Researcher: The surface our minibinder covers on RuvC, the Holliday junction resolvase, is mostly helical, bordered by loops and a short stretch of strand.

The target sequence is: MLGSQTKQVILGIDPGTATMGWGVVRQEGSRLRYVQHGAITTPSGWGMPRRLDRLFAGVTELIRGYRPSAVAVEELFFNTNVTTAITVGQARGVALLAAYRAGVEVFEYTPLQVKQAITSYGRADKRQVQEMVRALLGLRSIPRPDDAADGLAIAICHAFSHRMSAATGVGKPRAMQDN

The 72-residue starting binder is: MTALEVLELILKGLNDDDEIIADVLKKRYEKMKKAGFSEEQIRDYFIFILENMEDFLDISKEEREAKAAAKQ

Modelled complex:
Amino acid sequence: MLGSQTKQVILGIDPGTATMGWGVVRQEGSRLRYVQHGAITTPSGWGMPRRLDRLFAGVTELIRGYRPSAVAVEELFFNTNVTTAITVGQARGVALLAAYRAGVEVFEYTPLQVKQAITSYGRADKRQVQEMVRALLGLRSIPRPDDAADGLAIAICHAFSHRMSAATGVGKPRAMQDN
Amino acid sequence: MTALEVLELILKGLNDDDEIIADVLKKRYEKMKKAGFSEEQIRDYFIFILENMEDFLDISKEEREAKAAAKQ
Repeated sequence: MLGSQTKQVILGIDPGTATMGWGVVRQEGSRLRYVQHGAITTPSGWGMPRRLDRLFAGVTELIRGYRPSAVAVEELFFNTNVTTAITVGQARGVALLAAYRAGVEVFEYTPLQVKQAITSYGRADKRQVQEMVRALLGLRSIPRPDDAADGLAIAICHAFSHRMSAATGVGKPRAMQDN
Repeated sequence: MTALEVLELILKGLNDDDEIIADVLKKRYEKMKKAGFSEEQIRDYFIFILENMEDFLDISKEEREAKAAAKQ
């Protein structure tokens, strides 16, 4: 399970309709390597169906290009107002569908799990998370935009899910699957 | 090496501007000790962190060396 035989590419997604952040990392045993990050954007002047189509096509292209073995997404959290939760949920659903249609297993993580995996506590602020992402991936500067850095953090969280749960706060990977 | 010695090795490799990273790692060490993790568990965790920070620490070393050379 551990060591030199674990090799995978992980696509992390921070869902959003205007901006869907993403990050790609490669895991080789215990070692994590940066691959790429970015964002899929949709203009505010487009109707929601067209925006969702762009997001679906974008995630599909990312999966085709990077060939991840896992897609990690952030779980919706209840402290978001209803309107925001609906629009984020629509974008999230499109990303889930794209991953399913591509045959890639999807895993979900709470914001608390992501912060604990990257830092020491779930109440870590944004800058603490961003600085640790930079350090863990060996980057010269904090990734931009913020949504893309969040995508990388989610991918790192998935990569670390195989470590002891108390040390990382994440626990064993939990695939989104039937039942 | 002890868990603290591994942590100190990481901290020594950081630049002055890496205060946030240093603070996060120190808090993680204290949290693990308070939670009752064994010396070996804490050491193994920080060895894992060090392995993932190697490229970052190499960059930090390059920046220190470039800064020192620029003073000449």

Modeller: The binder meets that surface mainly with its second and third helices. All structures and binding effects discussed here are computed, not measured. Each variant is made from, and compared with, the best design so far, which we call the reference.

Researcher: Does K31L strengthen or weaken the complex?

Modeller: It weakens the predicted complex greatly. The binder's K31, in helix 2, hydrogen-bonds to the backbone of target S120. Leucine only grazes target S120 and Y121, and its side chain cannot donate that bond, which probably explains the loss.

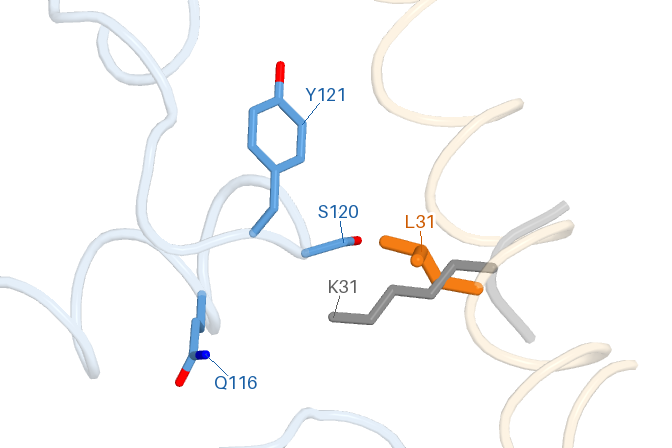
K31L near target Q116, S120 and Y121, with the old side chain gray, the new one orange and target residues blue. Here and below, any dashes link polar atoms that lie close in one sampled model; only those that persist from model to model count as bonds in the text.

Researcher: Does I20T improve recognition of the target?

Modeller: No, predicted recognition becomes far worse. I20, in helix 2, rests against target R127, Q128 and E131. With threonine the binder has no reliably modelled placement, so I can only suggest that a smaller, more polar side chain covers their carbon stems less well.

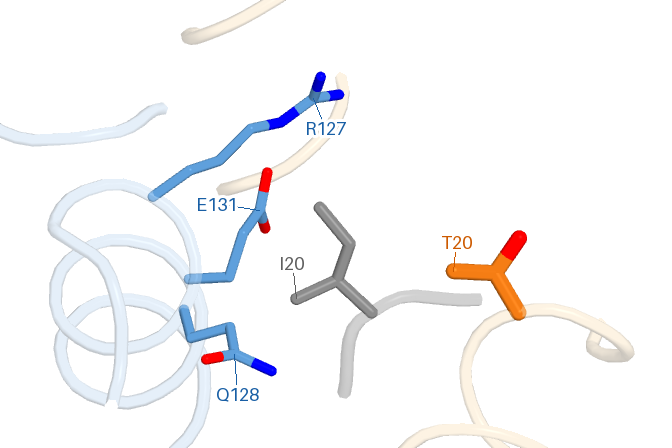
I20T laid onto the earlier design's pose, with target R127, Q128 and E131.

Researcher: Should D58E be considered a downgrade from the reference?

Modeller: No, a predicted upgrade. Neither aspartate nor glutamate at this helix 3 position keeps a consistent contact with RuvC, so the contacts don't explain the gain. D58E is carried forward.

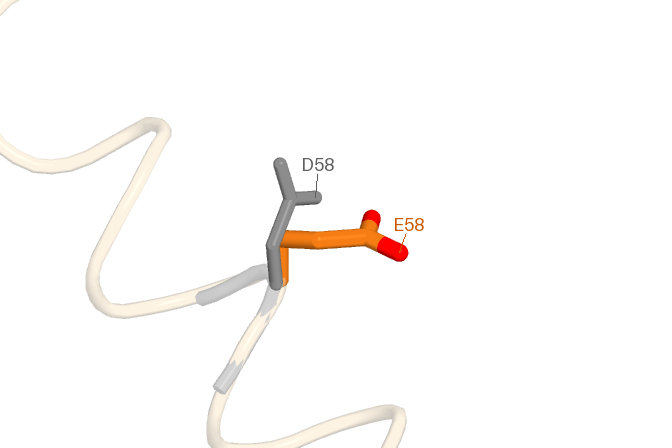
D58E, with no target residue close enough to be drawn.

Researcher: Does F56Q make the complex stronger or weaker?

Modeller: Much weaker, in the prediction. The phenylalanine in helix 3 lies against target R134 and A135, while glutamine reaches only A135. A polar amide is probably a poor substitute for the ring's broad nonpolar face.

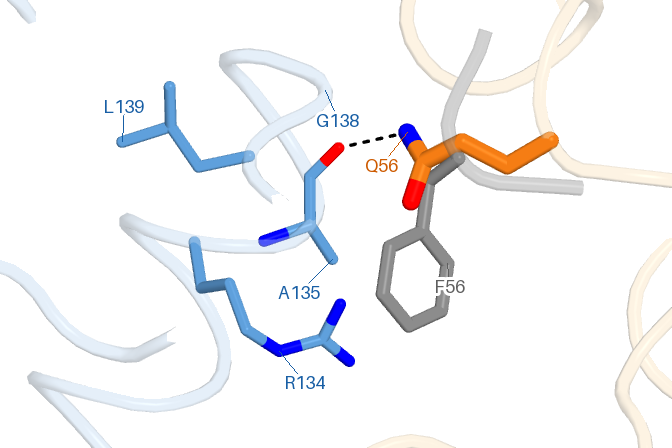
F56Q with target R134, A135, G138 and L139.

Researcher: Does N52F confer better recognition?

Modeller: No, modelled recognition worsens sharply. N52, in helix 3, hydrogen-bonds to the backbone of target S30 and L32. Phenylalanine trades those bonds for packing against target L32, L136 and F160. Elsewhere, binder F56 gains contact with target G138, and binder F48 loses target S30. The added packing apparently cannot replace the hydrogen bonds.

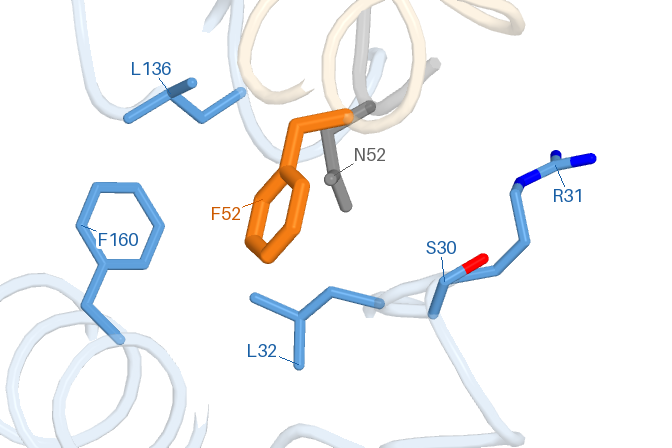
N52F with target S30, R31, L32, L136 and F160.

Researcher: Is the D55F variant a step down?

Modeller: No, essentially a lateral move in the prediction. In the reference, D55 in helix 3 only brushes target R31 and G138. The new ring and binder F56 both settle against G138, while binder R28 loses a hydrogen bond to the backbone of target Q116. These changes may cancel out. The reference keeps D55.

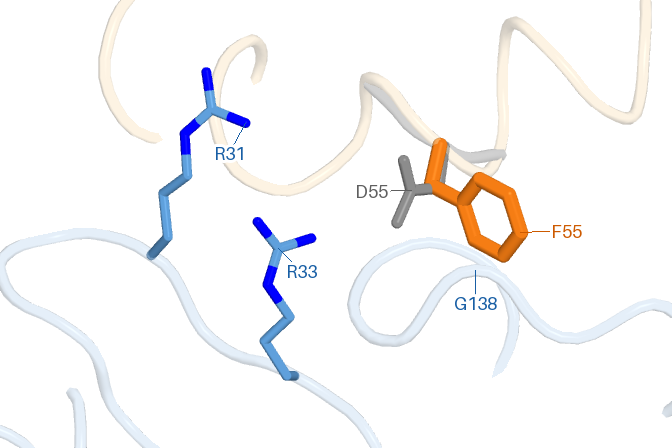
D55F with target R31, R33 and G138.

Researcher: Does V24Y strengthen or weaken the interaction?

Modeller: It is predicted to weaken it severely. V24, in helix 2, nestles against target T119, Q128 and M132. The tyrosine variant yields no trustworthy arrangement of the complex; plausibly, the ring is too large for the space valine fills.

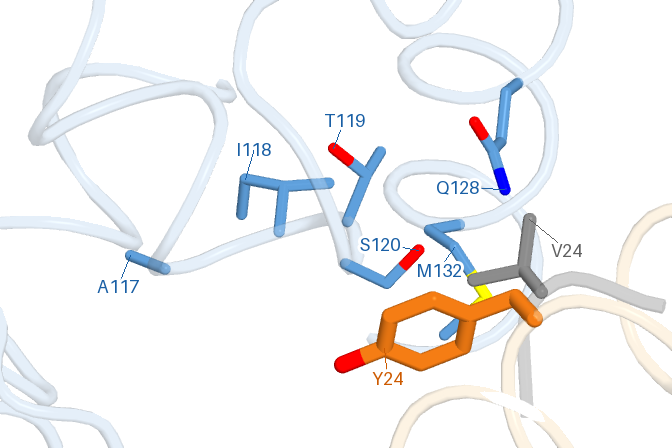
V24Y with target residues including T119, Q128 and M132.

Researcher: Is the target better recognised with E51V?

Modeller: No, computed recognition is about the same. E51, in helix 3, hydrogen-bonds to target S30 and, through its own backbone, to target R31. Valine retains just a light touch on R31, suggesting those bonds add little overall. E51 stays.

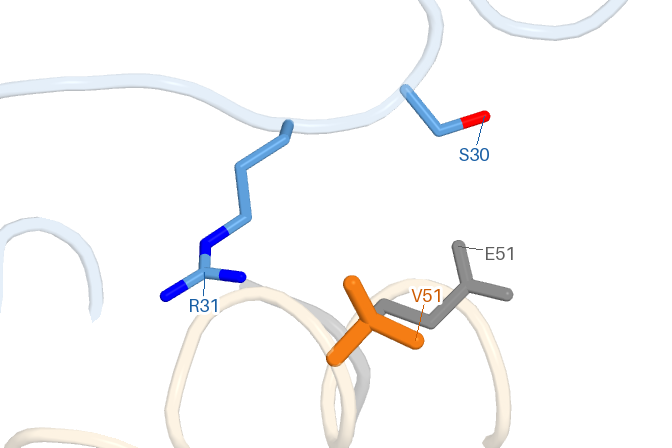
E51V with target S30 and R31.

Researcher: Would you count I20H as a downgrade?

Modeller: Yes, a large predicted downgrade. Isoleucine sits against target R127, Q128 and E131, but the histidine variant cannot be placed with confidence. A flat, polar ring may suit this spot poorly, though there are no dependable new contacts to judge by.

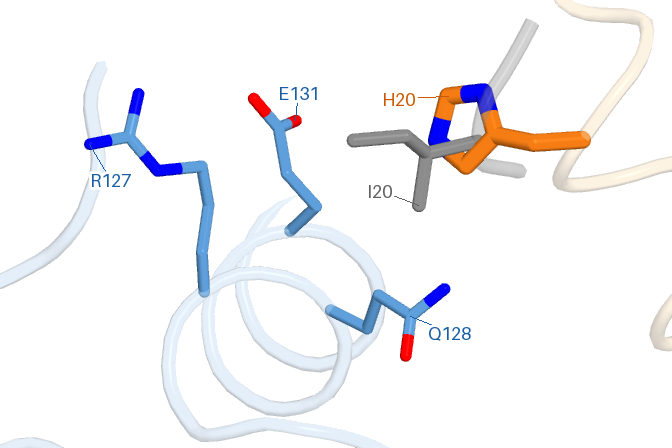
I20H with target R127, Q128 and E131.

Researcher: Does I20Y tighten or loosen the complex?

Modeller: It is expected to loosen it considerably. Tyrosine meets the same target residues as isoleucine, R127, Q128 and E131, so the contacts alone don't explain it. Taken with threonine and histidine, it suggests a preference for isoleucine's shape and nonpolar character.

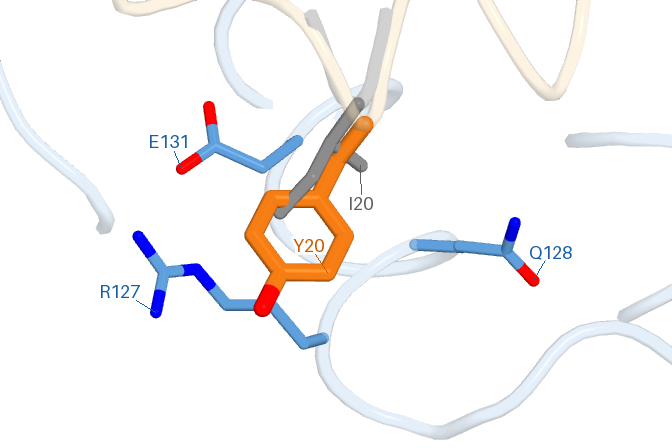
I20Y with target R127, Q128 and E131.

Researcher: Does the I21L mutation improve recognition?

Modeller: No, predicted recognition falls steeply. Both isomers, in helix 2, contact target E131, M132 and A135, but in the variant, binder M32 and Y45 lose their packing against target A167. Moving the side chain's branch point may shift how the binder sits.

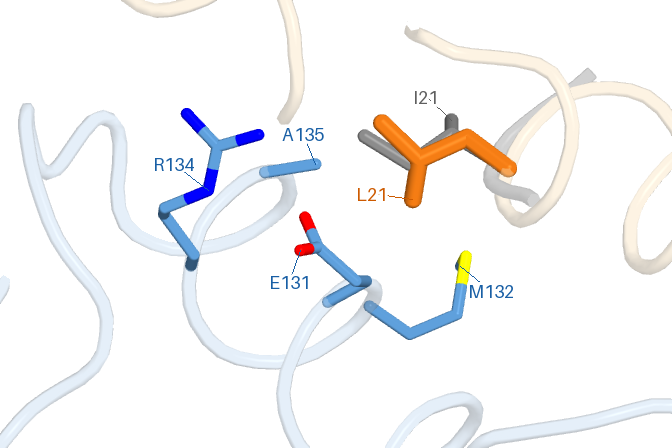
I21L with target E131, M132, R134 and A135.

Researcher: Is I47A a downgrade from the reference?

Modeller: No, a computed upgrade. Neither side chain at this helix 3 position steadily touches the target, so the interface contacts offer no reason. I47A joins D58E in the reference.

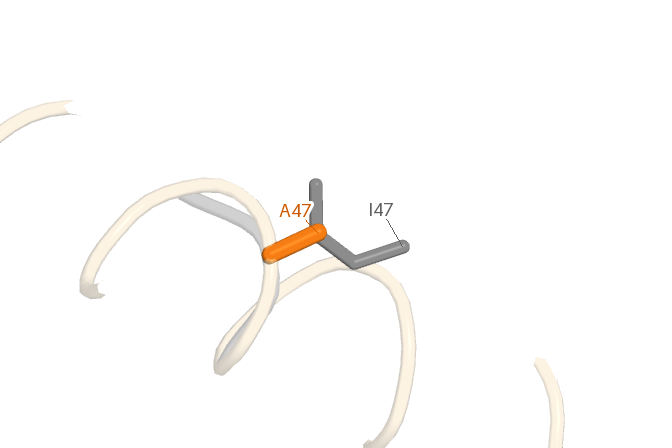
I47A, with no target residue near enough to be drawn.

Researcher: Does N52Q strengthen or weaken the complex?

Modeller: It strengthens the modelled complex. Glutamine keeps the hydrogen bonds to the backbone of target S30 and L32, although asparagine's packing against target R31 goes, as does binder F48's against S30. The longer amide might reach the backbone with better geometry, but the contacts don't establish that. N52Q is carried forward.

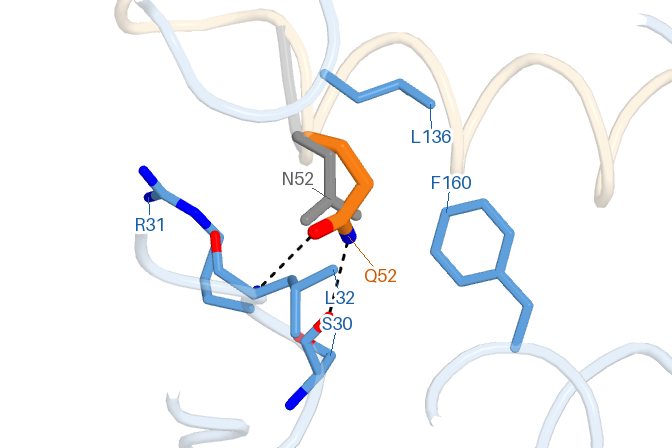
N52Q with target S30, R31, L32, L136 and F160.

Researcher: Does R28K confer improved recognition?

Modeller: No, predicted recognition is essentially unaffected. R28, in helix 2, lies against target S120 and T168 and hydrogen-bonds to the backbone of target A167. Lysine keeps the charge and all but the T168 contact, which seems sufficient. The reference is unchanged.

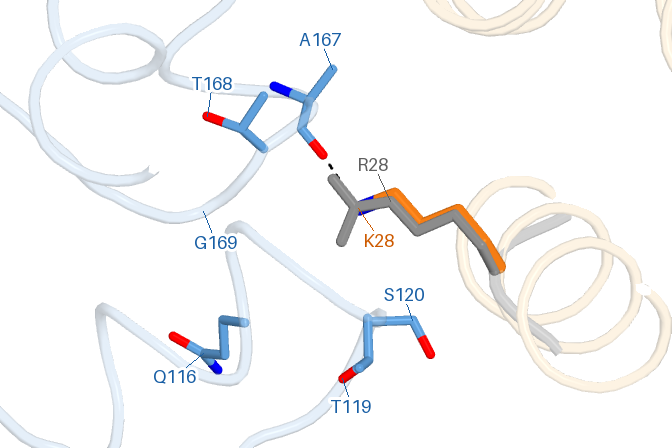
R28K with target residues including S120, A167 and T168.

Researcher: Should we regard R28N as a downgrade?

Modeller: No, the prediction is roughly level. Asparagine still touches target S120, but bonds to the backbone of target T119 instead of A167, and binder Y45 loses contact with A167. Positive charge therefore seems dispensable here, perhaps provided some backbone bond remains. R28 stays.

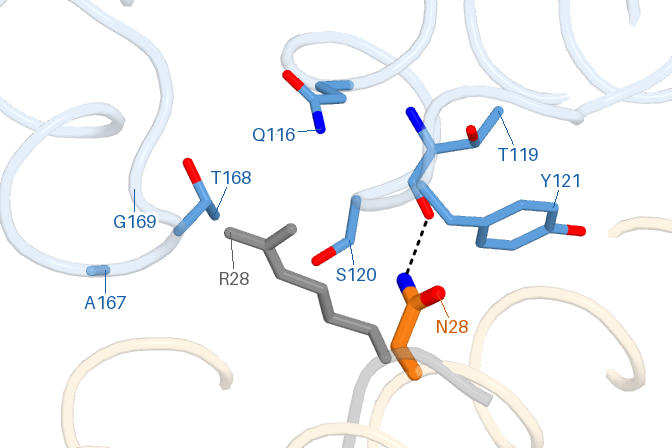
R28N with target residues including T119, S120 and A167.

Researcher: Which design is best overall?

Modeller: The one combining D58E, I47A and N52Q. It is predicted to bind far better than the starting design, and its interface is modelled with confidence.

Its sequence is: MTALEVLELILKGLNDDDEIIADVLKKRYEKMKKAGFSEEQIRDYFAFILEQMEDFLEISKEEREAKAAAKQ

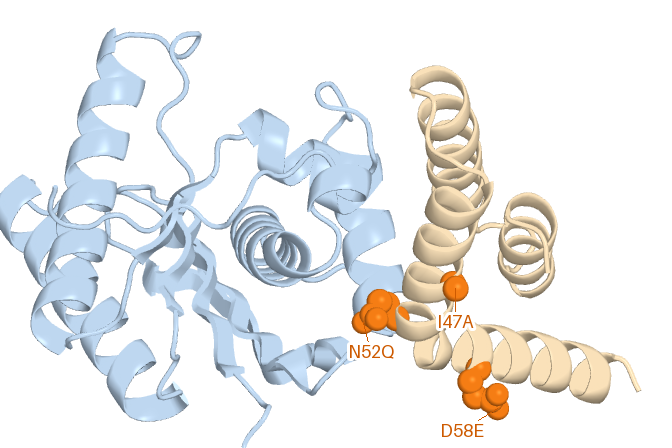
The whole final complex, with the target pale blue, the binder pale orange and the side chains changed by I47A, N52Q and D58E as orange spheres.

Researcher: What does this target want from a binder?

Modeller: The predictions favor branched nonpolar side chains on binder helix 2: I20, I21 and V24, against the target helix spanning Q128 to A135. On helix 3 they favor F56's ring over target R134 and A135. They also favor hydrogen-bond donors facing the target's backbone: binder K31 for S120, and an amide at binder position 52, preferably glutamine, for S30 and L32. Binder A47 and E58 are preferred too, for reasons the contacts leave open, while positions 28, 51 and 55 tolerate the mutations tried.

The predictions disfavor polar or aromatic replacements at binder position 20, a bulky ring at 24, nonpolar residues in place of the donors at 31 and 52, and an amide at 56. Even leucine for isoleucine at 21 is costly in the model, so touching the same target residues does not guarantee the same predicted binding.